# A minibinder for a bacterial phosphatidylethanolamine-binding protein

The target is a phosphatidylethanolamine-binding protein from bacteria.

Target sequence: MLNRTSIHPEHAMELRSPAFEPGGAVPQRHTGDGADASVPLSWSDAPAGTAEFALIVDDPDAPTDEPWVHWVVYGLPEDTRELPEGIPRGESPAPLRGAFQGVNSFSDDRIGYRGPAPPRGHGPHHYRFTLYALRRRLDLPPGVTKEELVDAMNGLVLDTARLTGVYER

Starting binder sequence: QTAEEIEKGLAILREELAPLMKAKGYSEKDLDLFIEAMREVRLAKAAGKKKELPPEKKKLYKKVIKEFPDVLF

All structures and binding outcomes described here are computed predictions, not measurements.

## Leucine 13 to threonine

The first candidate changes the binder's leucine 13 to threonine, and the predicted effect is beneficial. In the first helix, Leu13 rests against target His122, whereas Thr13 forms a hydrogen bond with it. A small hydroxyl-bearing side chain probably suits this polar ring better, even though binder Lys45 and Leu72 each lose a contact elsewhere. The mutation is carried forward.

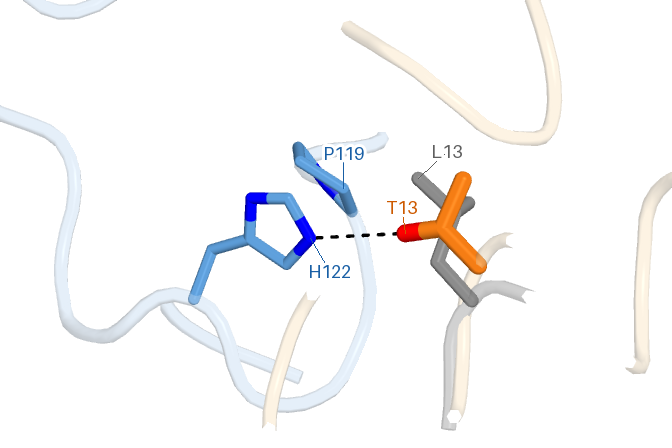
Leucine 13 to threonine beside target Pro119 and His122, with the old side chain gray, the new one orange and target residues blue. These views use one predicted model apiece and draw its polar contacts as dashes; the text counts only contacts that most of the models share.

## Lysine 66 to arginine

With lysine 66 changed to arginine, the binder is predicted to roughly match the best design so far. Lys66, in the third helix, lies against target Trp68 and hydrogen-bonds to the backbone of Ser105, but sits near the like charge of Arg110. Arginine gives up both contacts and the close approach to Arg110, keeping only a hydrogen bond from its backbone to Ser107. Losses and relief may cancel, and lysine stays.

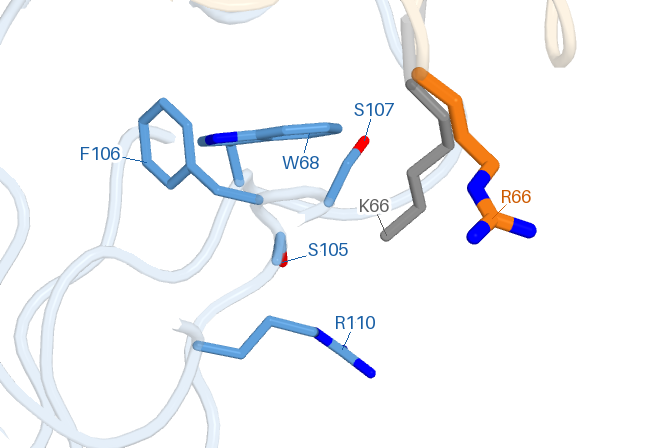
Lysine 66 to arginine, with target Trp68, Ser105, Phe106, Ser107 and Arg110.

## Leucine 10 to serine

Changing leucine 10 to serine brings a large loss in predicted affinity. Either residue only grazes target His122, so the contacts do not explain the result. Leucine may support the first helix and its packing within the binder, a job for which small, polar serine is poorly suited. Leucine is retained.

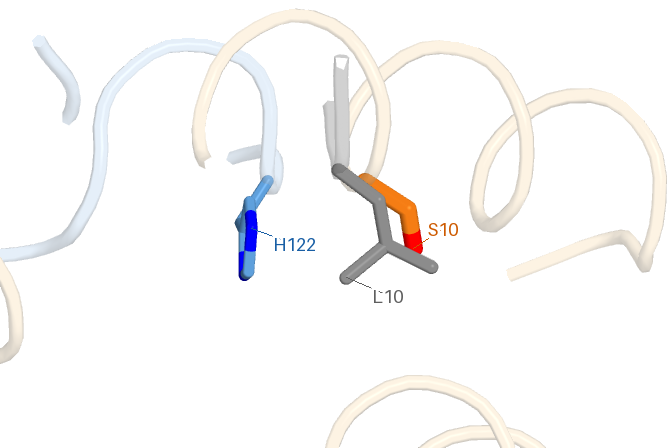
Leucine 10 to serine, near target His122.

## Valine 41 to histidine

With valine 41 mutated to histidine, the binder is expected to hold the target more firmly. From the second helix, Val41 contacts target Pro63, while the larger ring reaches both Pro63 and Thr64. Binder Met38 also gains contact with target His122, and binder Lys45 with Asp61. Fuller coverage of these loops is the likely benefit, and His41 joins Thr13 in the best design so far.

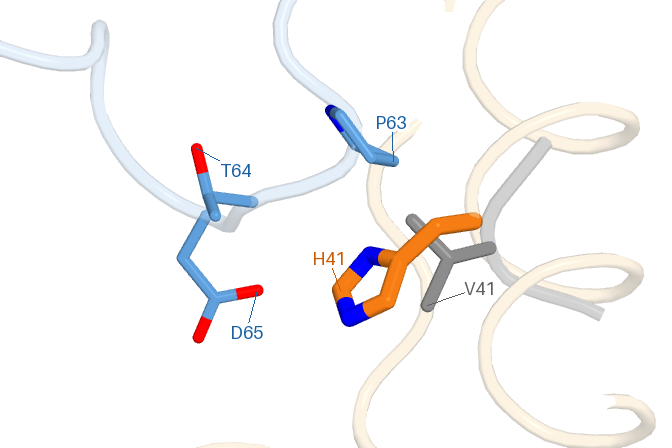
Valine 41 to histidine, with target Pro63, Thr64 and Asp65.

## Glutamate 16 to arginine

The candidate with glutamate 16 changed to arginine is predicted to be strongly detrimental. Glu16, in the first helix, forms a salt bridge with target Arg120. Arginine still touches that residue but sets one positive charge beside another, a likely source of the penalty. The backbone of binder Phe73 also loses its hydrogen bonds to target His70 and Tyr127. Glutamate stays.

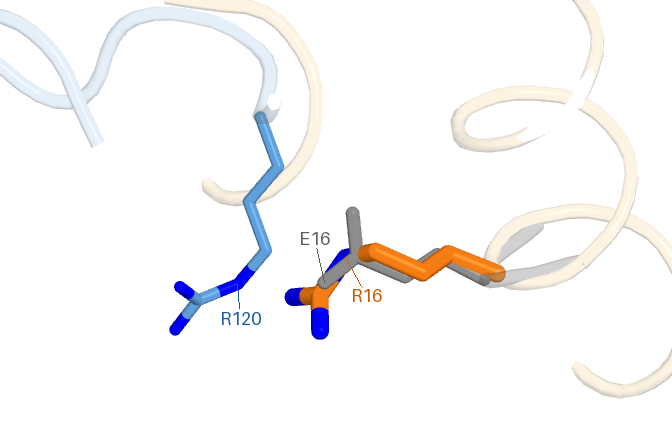
Glutamate 16 to arginine, beside target Arg120.

## Lysine 45 to glutamate

With lysine 45 replaced by glutamate, the binder is predicted to underperform the best design so far. Lys45 extends from the second helix to donate hydrogen bonds to the backbone of target Pro60 and Ala62, and it lies against Asp61. A carboxylate cannot donate these bonds and brings negative charge close to Asp61, so the site appears to favor a positive donor. Binder Ile65 also loses touch with target Trp68. Lysine is kept.

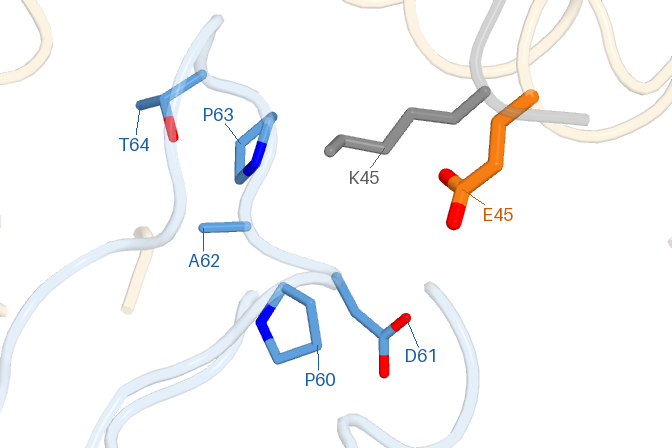
Lysine 45 to glutamate, with target residues Pro60 through Thr64.

## Phenylalanine 73 to tyrosine

Mutating phenylalanine 73 to tyrosine causes a large drop in computed affinity. This C-terminal residue nestles among target Ala62, Thr64, Trp68 and Phe106, while its backbone hydrogen-bonds to His70, Ala117 and Tyr127. Tyrosine keeps the side-chain contacts and adds Pro63, but loses the bond to His70. Binder Lys45 and Lys66 each lose a hydrogen bond too, although Lys45 gains a salt bridge with target Asp61. The added hydroxyl may be too bulky or polar for this site, and the mutation is dropped.

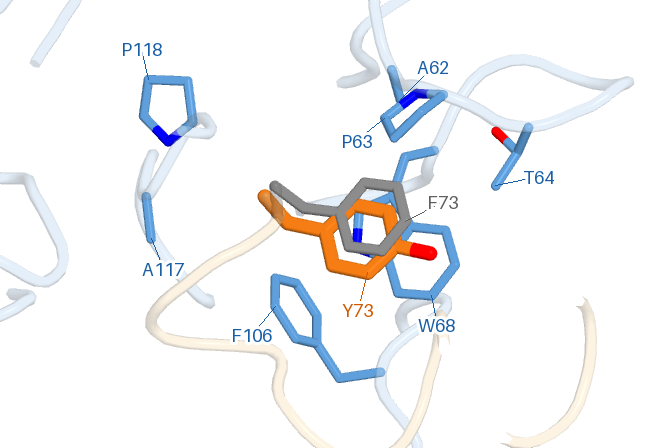
Phenylalanine 73 to tyrosine, with target residues including Ala62, Thr64, Trp68 and Phe106.

## Valine 71 to threonine

With valine 71 changed to threonine, the modelled binder holds the target less firmly. Both residues, in the binder's tail, only skim target Ala117, Pro118, Pro119 and Arg169. However, the backbone of binder Phe73 loses its hydrogen bond to Tyr127. Trading nonpolar surface for a hydroxyl may unsettle the tail, so valine remains.

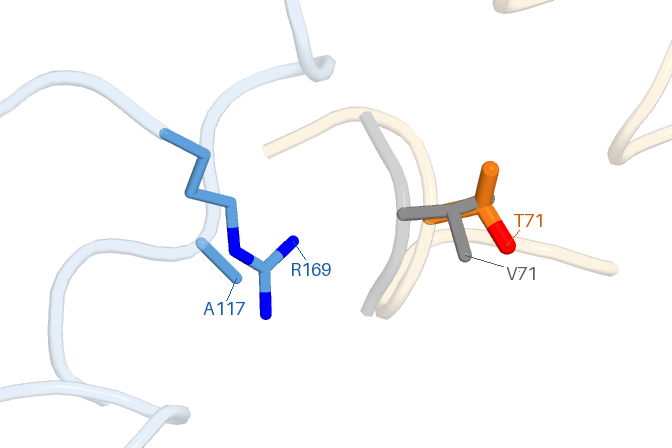
Valine 71 to threonine, near target Ala117 and Arg169.

## Phenylalanine 73 to isoleucine

Changing phenylalanine 73 to isoleucine is predicted to be beneficial. Isoleucine gives up contact with target Ala62 and Thr64 and the bond to His70, but still meets Trp68 and Phe106 and keeps its backbone bonds to Ala117 and Tyr127. Meanwhile, binder Ile65 gains contact with target Pro63 and Thr64, and binder His41 forms a hydrogen bond to the Thr64 backbone.

A compact, nonpolar residue may let this target loop settle against the binder's helices. Because the His70 bond disappears here too, its loss alone is unlikely to explain the tyrosine result. Ile73 is carried forward.

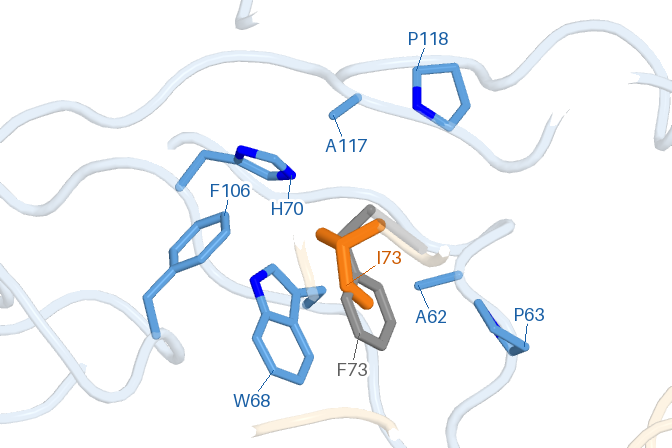
Phenylalanine 73 to isoleucine, with target residues including Trp68, His70, Phe106 and Ala117.

## Valine 71 to tyrosine

With valine 71 replaced by tyrosine, the binder is expected to perform about as well as the best design so far. The ring makes the same glancing contacts as valine. Elsewhere, binder Leu72 gains a backbone hydrogen bond with target Ala117, while binder Lys50 loses a salt bridge with Glu66. Unlike threonine, tyrosine may offer enough nonpolar surface to stand in for valine, but valine stays.

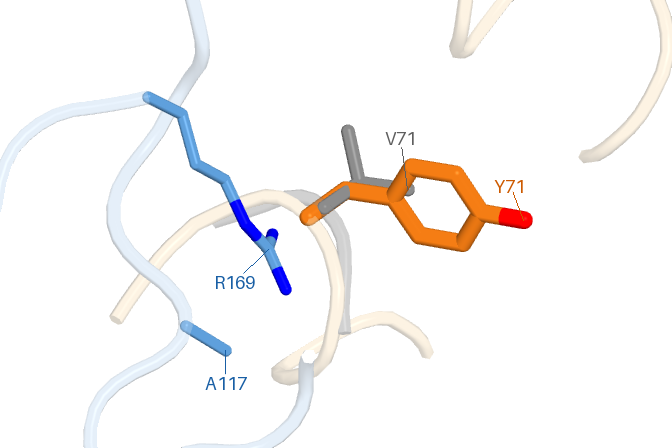
Valine 71 to tyrosine, near target Ala117 and Arg169.

## Leucine 10 to threonine

The leucine 10 to threonine candidate shows a loss in predicted affinity. Position 10 again has only marginal contact with target His122, yet binder Met38 loses contact with Pro63, and binder Lys50 its salt bridge with Glu66. As with serine, the effect seems indirect, consistent with a structural role for leucine, which is retained.

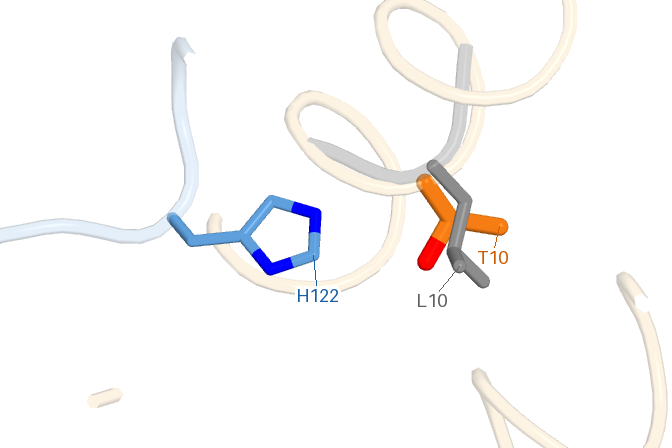
Leucine 10 to threonine, near target His122.

## Tyrosine 61 to phenylalanine

With tyrosine 61 changed to phenylalanine, the binder is predicted to grip the target less firmly. Tyr61, in the third helix, both leans on target Pro63 and hydrogen-bonds to its backbone. Phenylalanine preserves only the packing. Binder His41 and Lys45 also lose hydrogen bonds to the same loop, while Lys45 gains a salt bridge and Lys50 loses one. The hydroxyl probably helps hold the loop in register, and tyrosine stays.

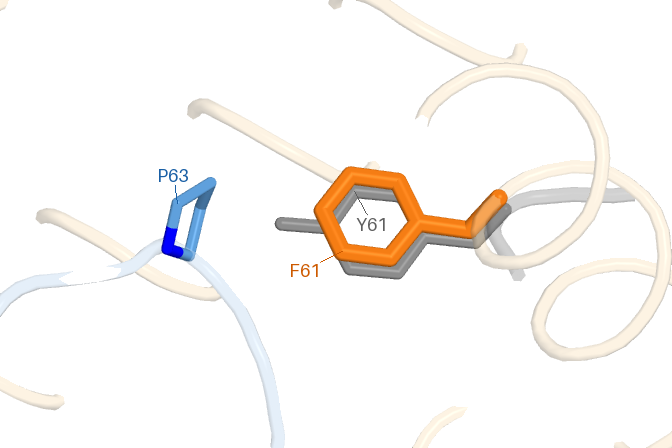
Tyrosine 61 to phenylalanine, beside target Pro63.

## Arginine 42 to asparagine

Mutating arginine 42 to asparagine is inconsequential for predicted binding. Arg42, in the second helix, lies against target His122 and hydrogen-bonds to it, whereas the shorter asparagine scarcely reaches it. Binder Leu10 moves into closer contact with His122, which may compensate. The mutation is not adopted.

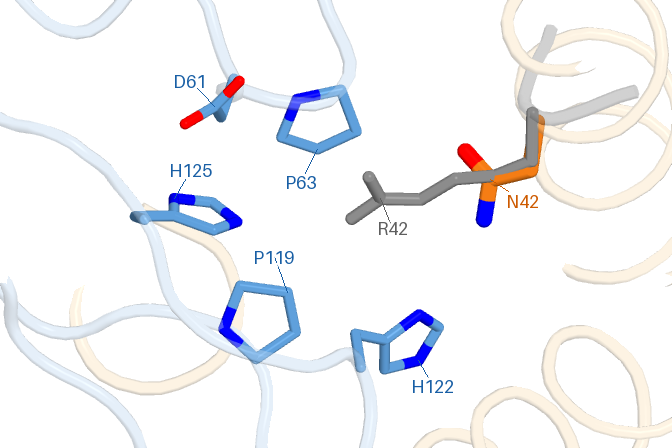
Arginine 42 to asparagine, with target Asp61, Pro63, Pro119, His122 and His125.

## Methionine 38 to glutamine

With methionine 38 changed to glutamine, the computed binding falls short of the best design so far. From the second helix, Met38 spans target Pro63, Pro119 and His122. Glutamine only brushes Pro63 and His122, and binder Ile65 loses contact with Pro63 and Thr64. The two side chains are similar in length, so the prolines probably favor methionine's nonpolar surface over an amide. Methionine is kept.

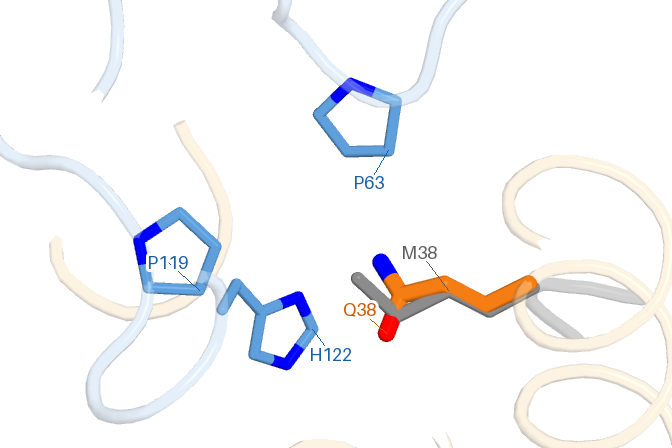
Methionine 38 to glutamine, with target Pro63, Pro119 and His122.

## Lysine 66 to arginine alongside His41 and Ile73

Changing lysine 66 to arginine in the current design leaves predicted affinity essentially unchanged. The packing against target Trp68 and the hydrogen bond to the Ser105 backbone give way to faint contacts with Trp68 and Ser107. Lysine's contacts again appear dispensable, although lysine remains.

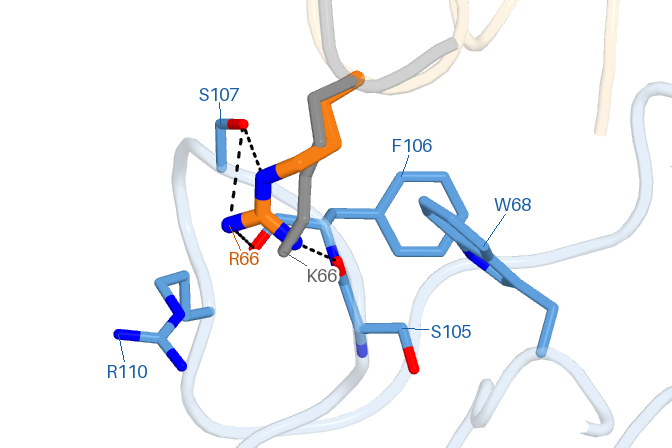
Lysine 66 to arginine in the current design, with target Trp68, Ser105, Phe106, Ser107 and Arg110.

## The resulting design

The best design overall combines leucine 13 to threonine, valine 41 to histidine and phenylalanine 73 to isoleucine. It is predicted to bind far better than the starting design, with a confidently modelled interface.

Final binder sequence: QTAEEIEKGLAITREELAPLMKAKGYSEKDLDLFIEAMREHRLAKAAGKKKELPPEKKKLYKKVIKEFPDVLI

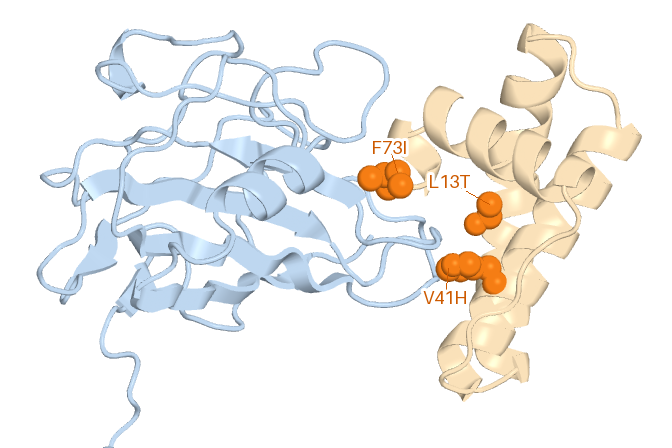
The final complex, with the target pale blue, the binder pale orange and the mutated side chains as orange spheres.

## What this target asks of a binder

Along the target loop from Pro60 to Thr64, the predictions favor binder side chains that donate hydrogen bonds to the backbone: His41, Lys45 and Tyr61. Nonpolar Met38 links this loop to target Pro119 and His122. In the binder's first helix, they favor a small hydrogen-bonding residue at position 13 for target His122 and a negative charge at 16 for Arg120. At position 73, they favor a compact hydrophobic side chain against target Trp68 and Phe106.

Binder positions 42 and 66 tolerate the substitutions tried, and 71 accepts valine or tyrosine. The predictions disfavor charge reversal at 16 or 45, tyrosine at 73, removal of the hydroxyl at 61 and glutamine at 38. They also disfavor small polar residues at 10 and 71, even though those positions hardly meet the target.